# Minibinder mutations against the carbon-monoxide dehydrogenase small subunit

Target, the bacterial carbon-monoxide dehydrogenase small subunit: MNVRFTVNGRTHRIDVEPRTSLADALRDRLGLTGTTLGCEHGVCGSCTVLVDGTAVRSCLTLAVQAEGADIRTVEGLADGDELHPLQEAFAAEHALQCGFCTPGFLMLLAGALAEEPELDRDERRLDAVLASNLCRCTGYAGIRRAAARAAERMRADGD

Starting minibinder, 63 residues: PSIFDYFDDESIKKHPKAFIRLLKLMGQKKEFKSAEELVKFLKENPQYDKIALIYPPKYFKNQ

Modelled complex:
């Protein structure tokens, strides 16, 4: 089947089998291997990308279901040398231990903070967002600190 | 798996400031006098290979 979507600002038209996942299309057809497949059953959220600004699990999305969508992956977070505040915050707060979870959390938080700029100020809401993704290697403390650091920076930069 | 499974030397040299910034944020205080020095440092210090998970190569750089 033929599908057309935009990934990180560039439009692609590819032929995929009807059961091809969005994650497999991004990795195998477009070479965007920053989207990781960290768990056996797609429950960990490591495959999280943005589809029309909303965090989705690309391993549970069919490529054909993304027809006409605007997709953002971890490769699209930075602009050349200009890092996204989340990339800086994850480095500064040591929010990456095993690394498998990292691209998924980056995209989860990029979408969530764009939608809810004050997310970090509601601890219950932030914890609910972070709980959608699993990380075996850390207890979320570093990721929570990184989310708060990035949110503060993004609010300062936006206004 | 190495950071050089994701980046060739030229990719690092094209955007050295991002790598240097990430290294500094991770606690590395080394000053780099050239992009070549940065590439050598990354080759010798695989503990920083995980930078590629934070800052993977741009989609169209590696055709």
């Amino acid at each position: 089947m033929n599908v057309r979507f935009t990934v990180n600002g560039r439009t692609h038209r590819i032929d995929v089998e009807p059961r091809t996942s969005l994650a497999d299309a991004l990795r195998d057809r477009l070479g965007l291997t920053g989207t990781t497949l960290g768990c056996e059953h797609g429950v960990c959220g490591s495959c999280t990308v943005l589809v029309d600004g909303t965090a989705v699990r690309s391993c549970l999305t069919l490529a054909v279901q993304a027809e006409g969508a605007d997709i953002r992956t971890v490769e699209g977070l930075a602009d050349g040398d200009e890092l996204h505040p989340l990339q800086e915050a994850f480095a500064a707060e040591h929010a990456l231990q095993c690394g498998f979870c990292t691209p998924g959390f980056l995209m989860l938080l990029a979408g969530a903070l764009a939608e809810e700029p004050e997310l970090d100020r509601d601890e219950r809401r932030l914890d609910a967002v972070l709980a959608s993704n699993l990380c075996r290697c850390t207890g979320y403390a570093g990721i929570r600190r990184a989310a708060a650091r990035a949110a503060e920076r993004m609010r300062a930069d936006g206004d | 798996p190495s950071i050089f499974d994701y980046f060739d030397d030229e990719s690092i040299k094209k955007h050295p400031k991002a790598f240097i910034r990430l290294l500094k944020l991770m606690g590395q205080k080394k000053e780099f006098k050239s992009a070549e020095e940065l590439v050598k440092f990354l080759k010798e210090n695989p503990q920083y290979d995980k930078i590629a998970l934070i800052y993977p190569p741009k989609y169209f750089k590696n055709q």

The site combines nonpolar target residues, including A78, L83, A91 and L96, with the acidic E75, D81 and E88. The binder meets it mainly through helix 2, helix 4 and the loop that follows. All structures and effects on binding here are computed estimates, not measurements. Each mutant is made from the parent sequence, meaning the best design so far.

## K50→S

Basically, K50→S pushes predicted binding nowhere. The helix 4 lysine rests against target L96, which the shorter serine only grazes, so that contact seems dispensable. The parent sequence stays.

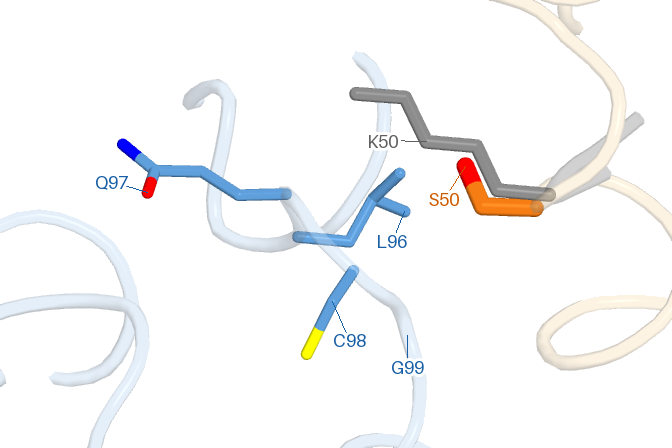
K50→S, with the old side chain gray, the new one orange, and target L96, Q97, C98 and G99 blue. Dashes in these pictures mark polar contacts in a single prediction; the text goes by what most predictions agree on, which may be fewer bonds.

## R21→K + L25→I + L53→Y + I54→V

The predicted binding outcome for this mutant, compared with the parent sequence, is a loss. On helix 2, K21 keeps the salt bridge to target E88 and I25 keeps leucine's partners. On helix 4, Y53 spreads beyond target G99 to T36, C98, F100 and P103, while the smaller V54 loses target A91. That lost contact may be the cost, but no mutation is isolated, and none is kept.

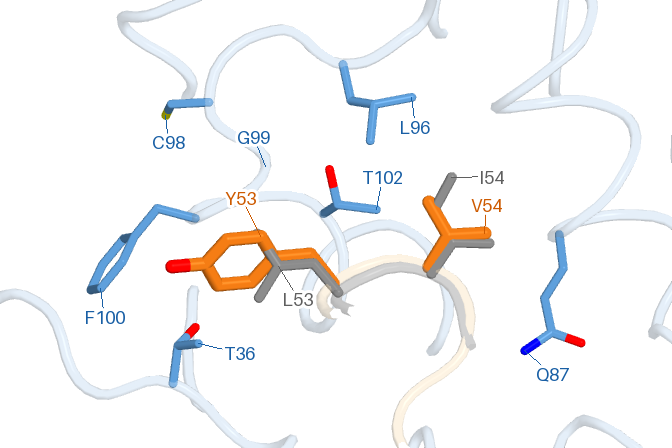
L53→Y + I54→V beside target T36, Q87, L96, G99 and F100.

## K14→T + P16→F + A18→D + L53→F

This set is predicted to be detrimental to binding relative to the parent sequence, and is dropped. F53 widens its contact around target G99, but binder positions 14 to 18 let go of target D81, including the backbone hydrogen bonds from 17 and 18. Repulsion between the binder's new D18 and target D81 is a plausible cause.

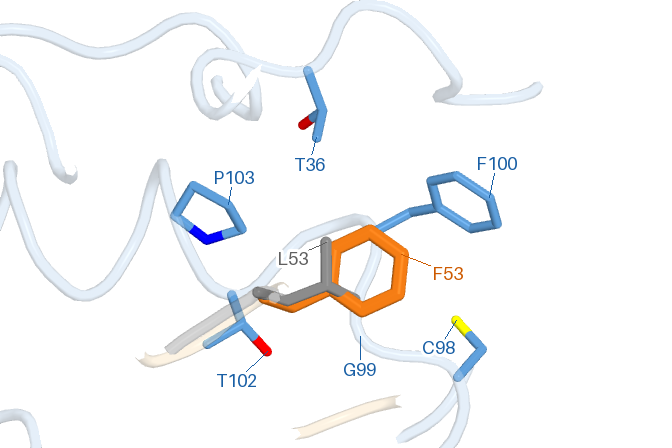
L53→F among target T36, C98, G99, F100 and P103.

## L53→H

Basically, L53→H pushes predicted binding upward. Like leucine, histidine lies against target G99, but its ring also hydrogen-bonds to that residue's backbone. A polar ring probably suits this target loop because glycine leaves its backbone accessible. H53 enters the parent sequence.

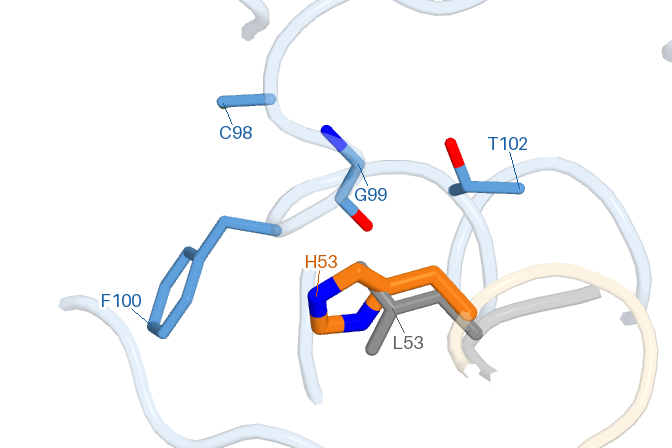
L53→H beside target C98, G99, F100 and T102.

## S11→E + K50→G + Y55→F + F60→Y

With the parent sequence as the point of comparison, the computed binding outcome is a gain, and all four mutations carry forward. In the binder's loop, F55 retains target A78 and L83 while giving up tyrosine's hydrogen bond to the target G80 backbone. G50 largely releases target L96, Y60 leaves target T33 to brush L30, and position 11 on helix 1 has no lasting contact either way. Binder H15 also loses target D81. These contacts do not explain the gain.

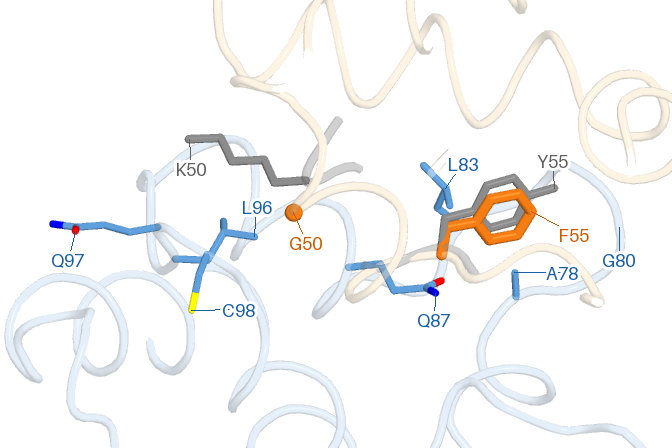
Y55→F + K50→G with target A78, G80, L83 and L96.

## F7→Y

F7→Y is expected to be neutral for binding relative to the parent sequence. This loop phenylalanine has no stable target contact, and tyrosine only skims target T33, suggesting a peripheral position. F7 stays.

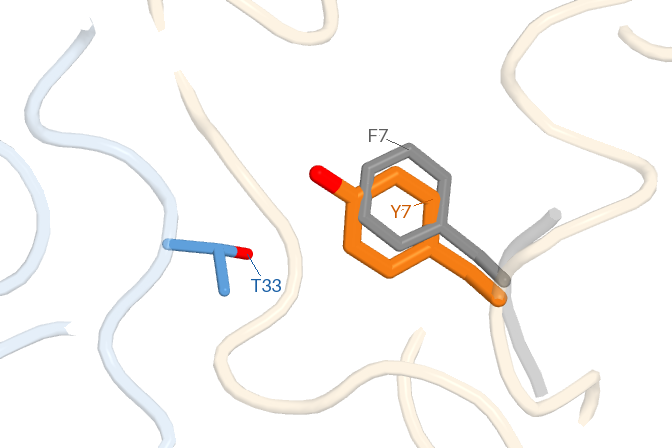
F7→Y near target T33.

## K58→A + Y59→K

K58→A + Y59→K pushes modelled binding upward, and both join the parent sequence. A58 settles against target E75, whereas the lysine had no steady partner. Position 59 makes only glancing contact before and after. Farther along the binder's loop, Y60 gains a hydrogen bond to target N8, K61 meets target L30, and N62 gains a backbone hydrogen bond to target H12. The benefit may come from repositioning the tail, though neither mutation can be credited alone.

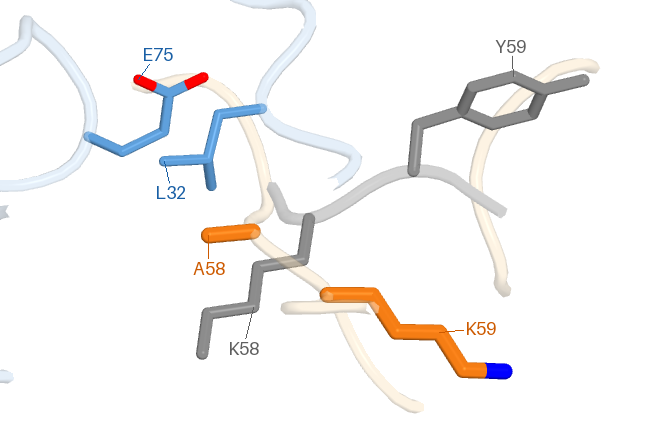
K58→A + Y59→K near target L32 and E75, with the old binder laid onto the new pose.

## H53→Y

The predicted binding outcome for H53→Y, set against the parent sequence, is a wash. H53 by now lies against target G99, F100 and P103 without its earlier hydrogen bond, and tyrosine adds target T36 and T102. Possibly offsetting this, binder K17 loses its backbone hydrogen bond to target D81, and binder N62 leaves target I14. H53 stays.

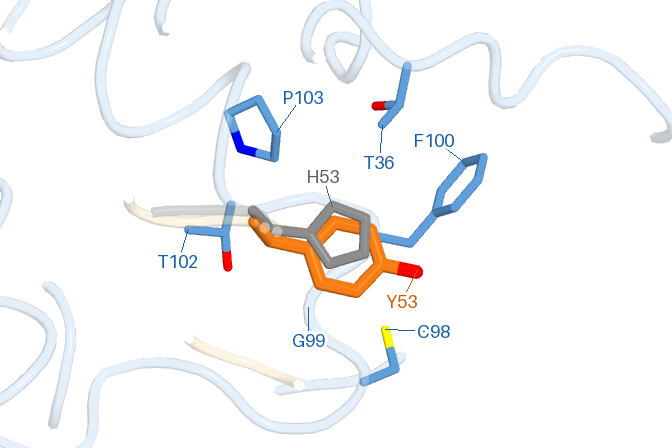
H53→Y among target T36, G99, F100, T102 and P103.

## P16→A + F55→Y + K59→Y + Y60→F

Relative to the parent sequence, this combination is predicted to harm binding, and is discarded. Y55 hydrogen-bonds to target G80 and D81, Y59 reaches target R10, and A16 loses proline's faint touch on target D81. F60, lacking the hydroxyl, loses the hydrogen bond to target N8 and contact with R10 and L32. Binder H15 gains a hydrogen bond to target D81, but binder K17 and A18 lose theirs. Losses in either the tail or helix 2 could be responsible.

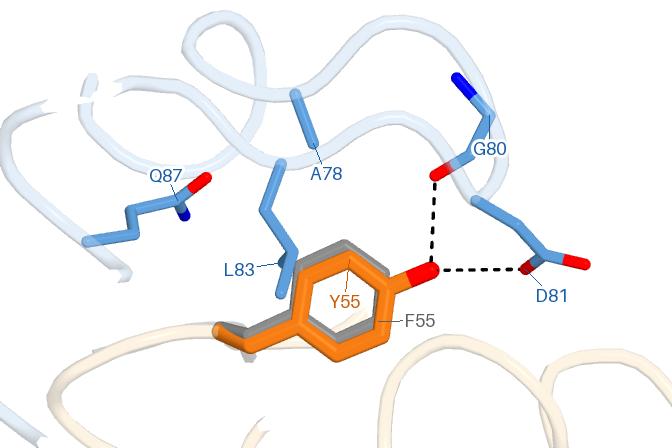
F55→Y beside target A78, G80, D81 and L83.

## M26→S + F55→L

Basically, M26→S + F55→L pushes predicted binding far downward, and neither is kept. In the parent sequence, M26 on helix 2 covers target A91, and F55 covers target A78 and L83. The mutant cannot be placed reliably on the target, so its contacts are unknown. Shrinking both side chains plausibly removes too much nonpolar surface.

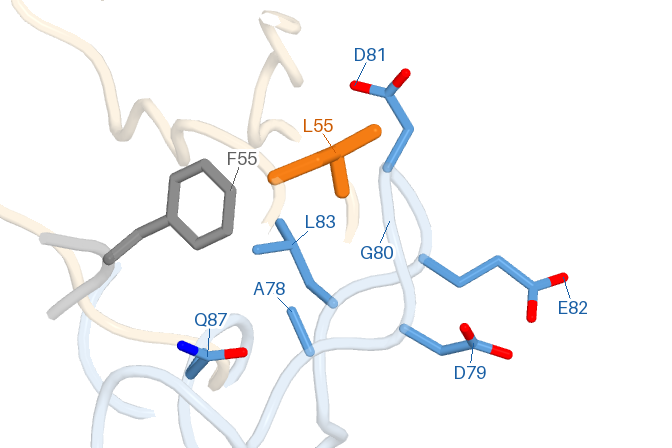
F55→L near target A78, G80 and L83, with the mutant laid onto the earlier design's pose.

## R21→Q

For R21→Q, the computed binding outcome is a draw with the parent sequence. Glutamine keeps the contact with target L83 and replaces the salt bridge to target E88 with a hydrogen bond, so a neutral polar partner appears sufficient. R21 stays.

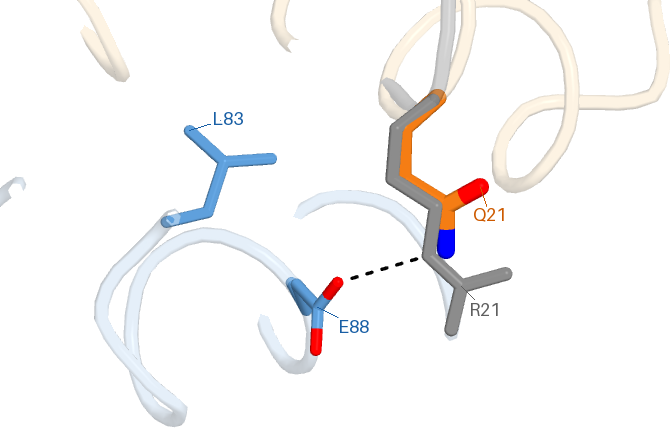
R21→Q with target L83 and E88.

## K17→D

K17→D is predicted to be neutral for binding, and the parent sequence stands. Lysine's contact and backbone hydrogen bond with target D81 give way to an aspartate close to that same acid. Like charges would normally repel, so the contacts do not explain this tolerance.

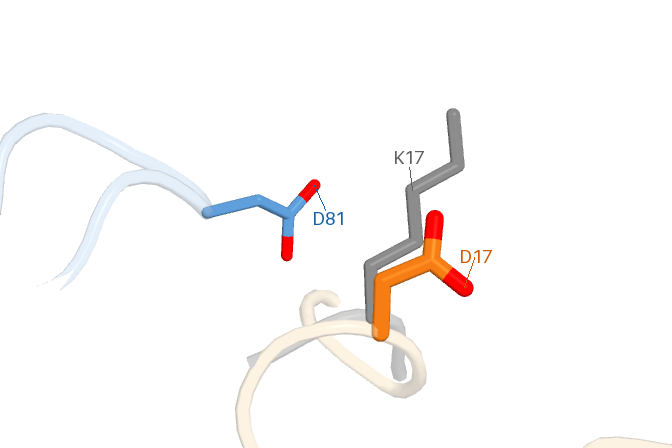
K17→D beside target D81.

## H53→L

H53→L pushes expected binding downward, so histidine stays. Leucine touches target G99 and T102 but gives up F100 and P103. The binder's tail changes too: Y60 gains target H12, while A58 loses target E75 and N62 loses target H12 and I14. As before, a polar ring seems to suit position 53 better than an aliphatic chain.

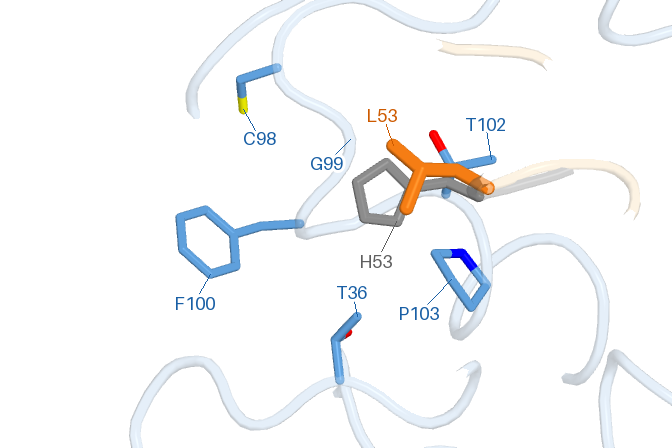
H53→L among target G99, F100, T102 and P103.

## K17→R

The modelled binding outcome for K17→R, compared with the parent sequence, is a wash. Arginine preserves the positive charge, the contact with target D81 and the backbone hydrogen bond to it. Binder N62 loses target H12 and I14 at no evident cost. K17 stays.

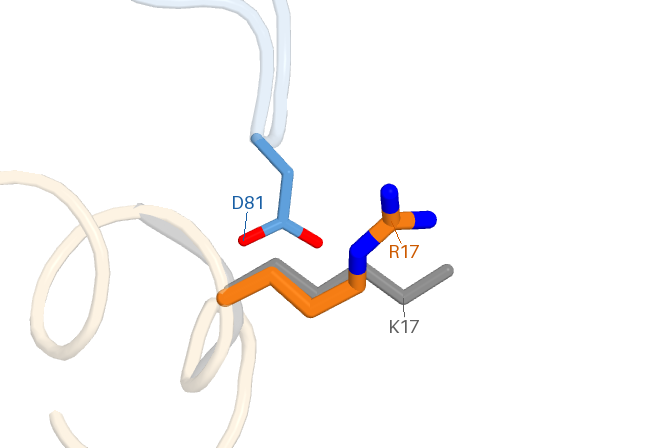
K17→R beside target D81.

## P56→A

P56→A is predicted to be strongly detrimental to binding relative to the parent sequence, and is not kept. The loop proline nestles against target G34, V74 and E75, while alanine reaches only E75. The hydrogen bonds from binder K17 to target D81 and binder Y60 to target N8 disappear, and binder H15 trades target G80 for a hydrogen bond to D81. Proline's rigid ring probably both fills this spot and holds the loop in shape.

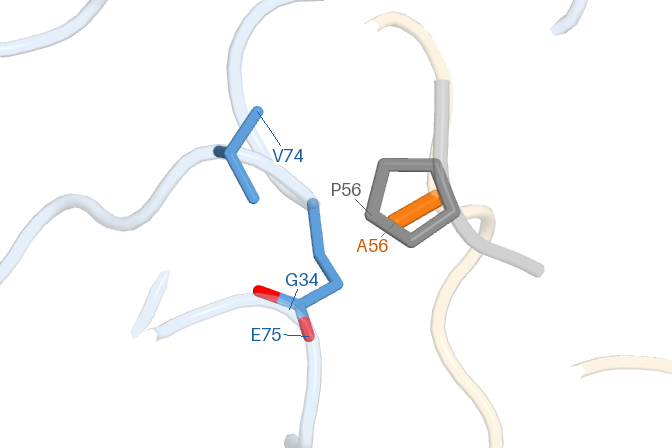
P56→A with target G34, V74 and E75.

## K14→S + F55→Y

Basically, K14→S + F55→Y pushes computed binding downward, and the parent sequence stands. Position 14 on helix 1 only grazes target D81 with either side chain. Y55 keeps target A78 and L83 and adds a hydrogen bond to the G80 backbone. Binder Y60 gains target H12, but A58 loses target E75 and N62 loses target H12 and I14. The added hydroxyl may shift the loop unfavorably, although its effect is not separated from K14→S.

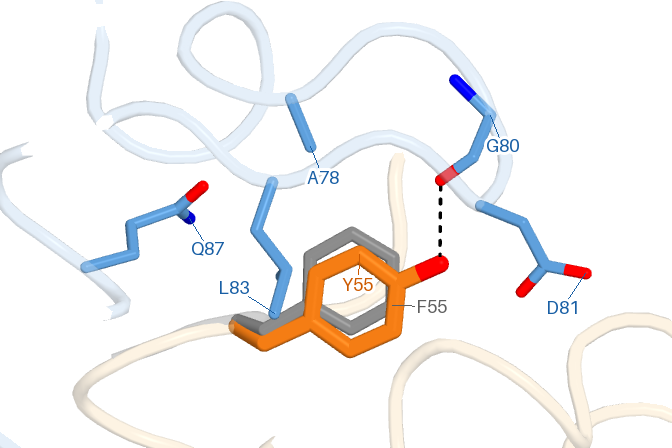
F55→Y beside target A78, G80, D81 and L83.

## S11→E + K50→G + L53→H + Y55→F + K58→A + Y59→K + F60→Y

The best design overall carries these mutations. It has a confidently modelled interface and is predicted to bind far better than the start.

Final sequence: PSIFDYFDDEEIKKHPKAFIRLLKLMGQKKEFKSAEELVKFLKENPQYDGIAHIFPPAKYKNQ

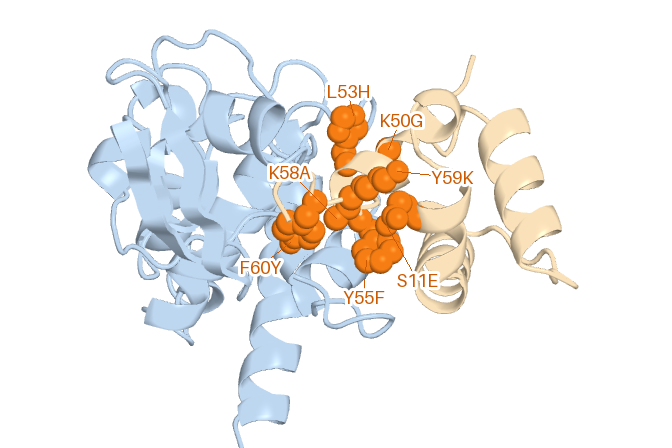
The whole final complex, with the target pale blue, the binder pale orange, and side chains that differ from the start as orange spheres.

## What this target wants from a binder

The predictions favor a nonpolar center, with binder L22, L25, M26, I54 and F55 covering target A78, L83, A91 and L96, and P56 against target G34, V74 and E75. Binder position 53 does best with a polar ring, histidine or tyrosine, near target G99. Phenylalanine looks preferable at binder position 55, though it is only ever changed alongside other residues.

Around this center, the favored design hydrogen-bonds to target D81 through the backbone at 17 and 18, and to target N8 through Y60, with a small A58 beside target E75. Binder position 21 accepts arginine or glutamine opposite target E88, and position 17 tolerates either charge.

The predictions argue most strongly against P56→A and against shrinking binder M26 and F55 together. They also disfavor leucine at 53 and, less certainly because the evidence comes from combined mutations, aspartate at 18 and valine at 54.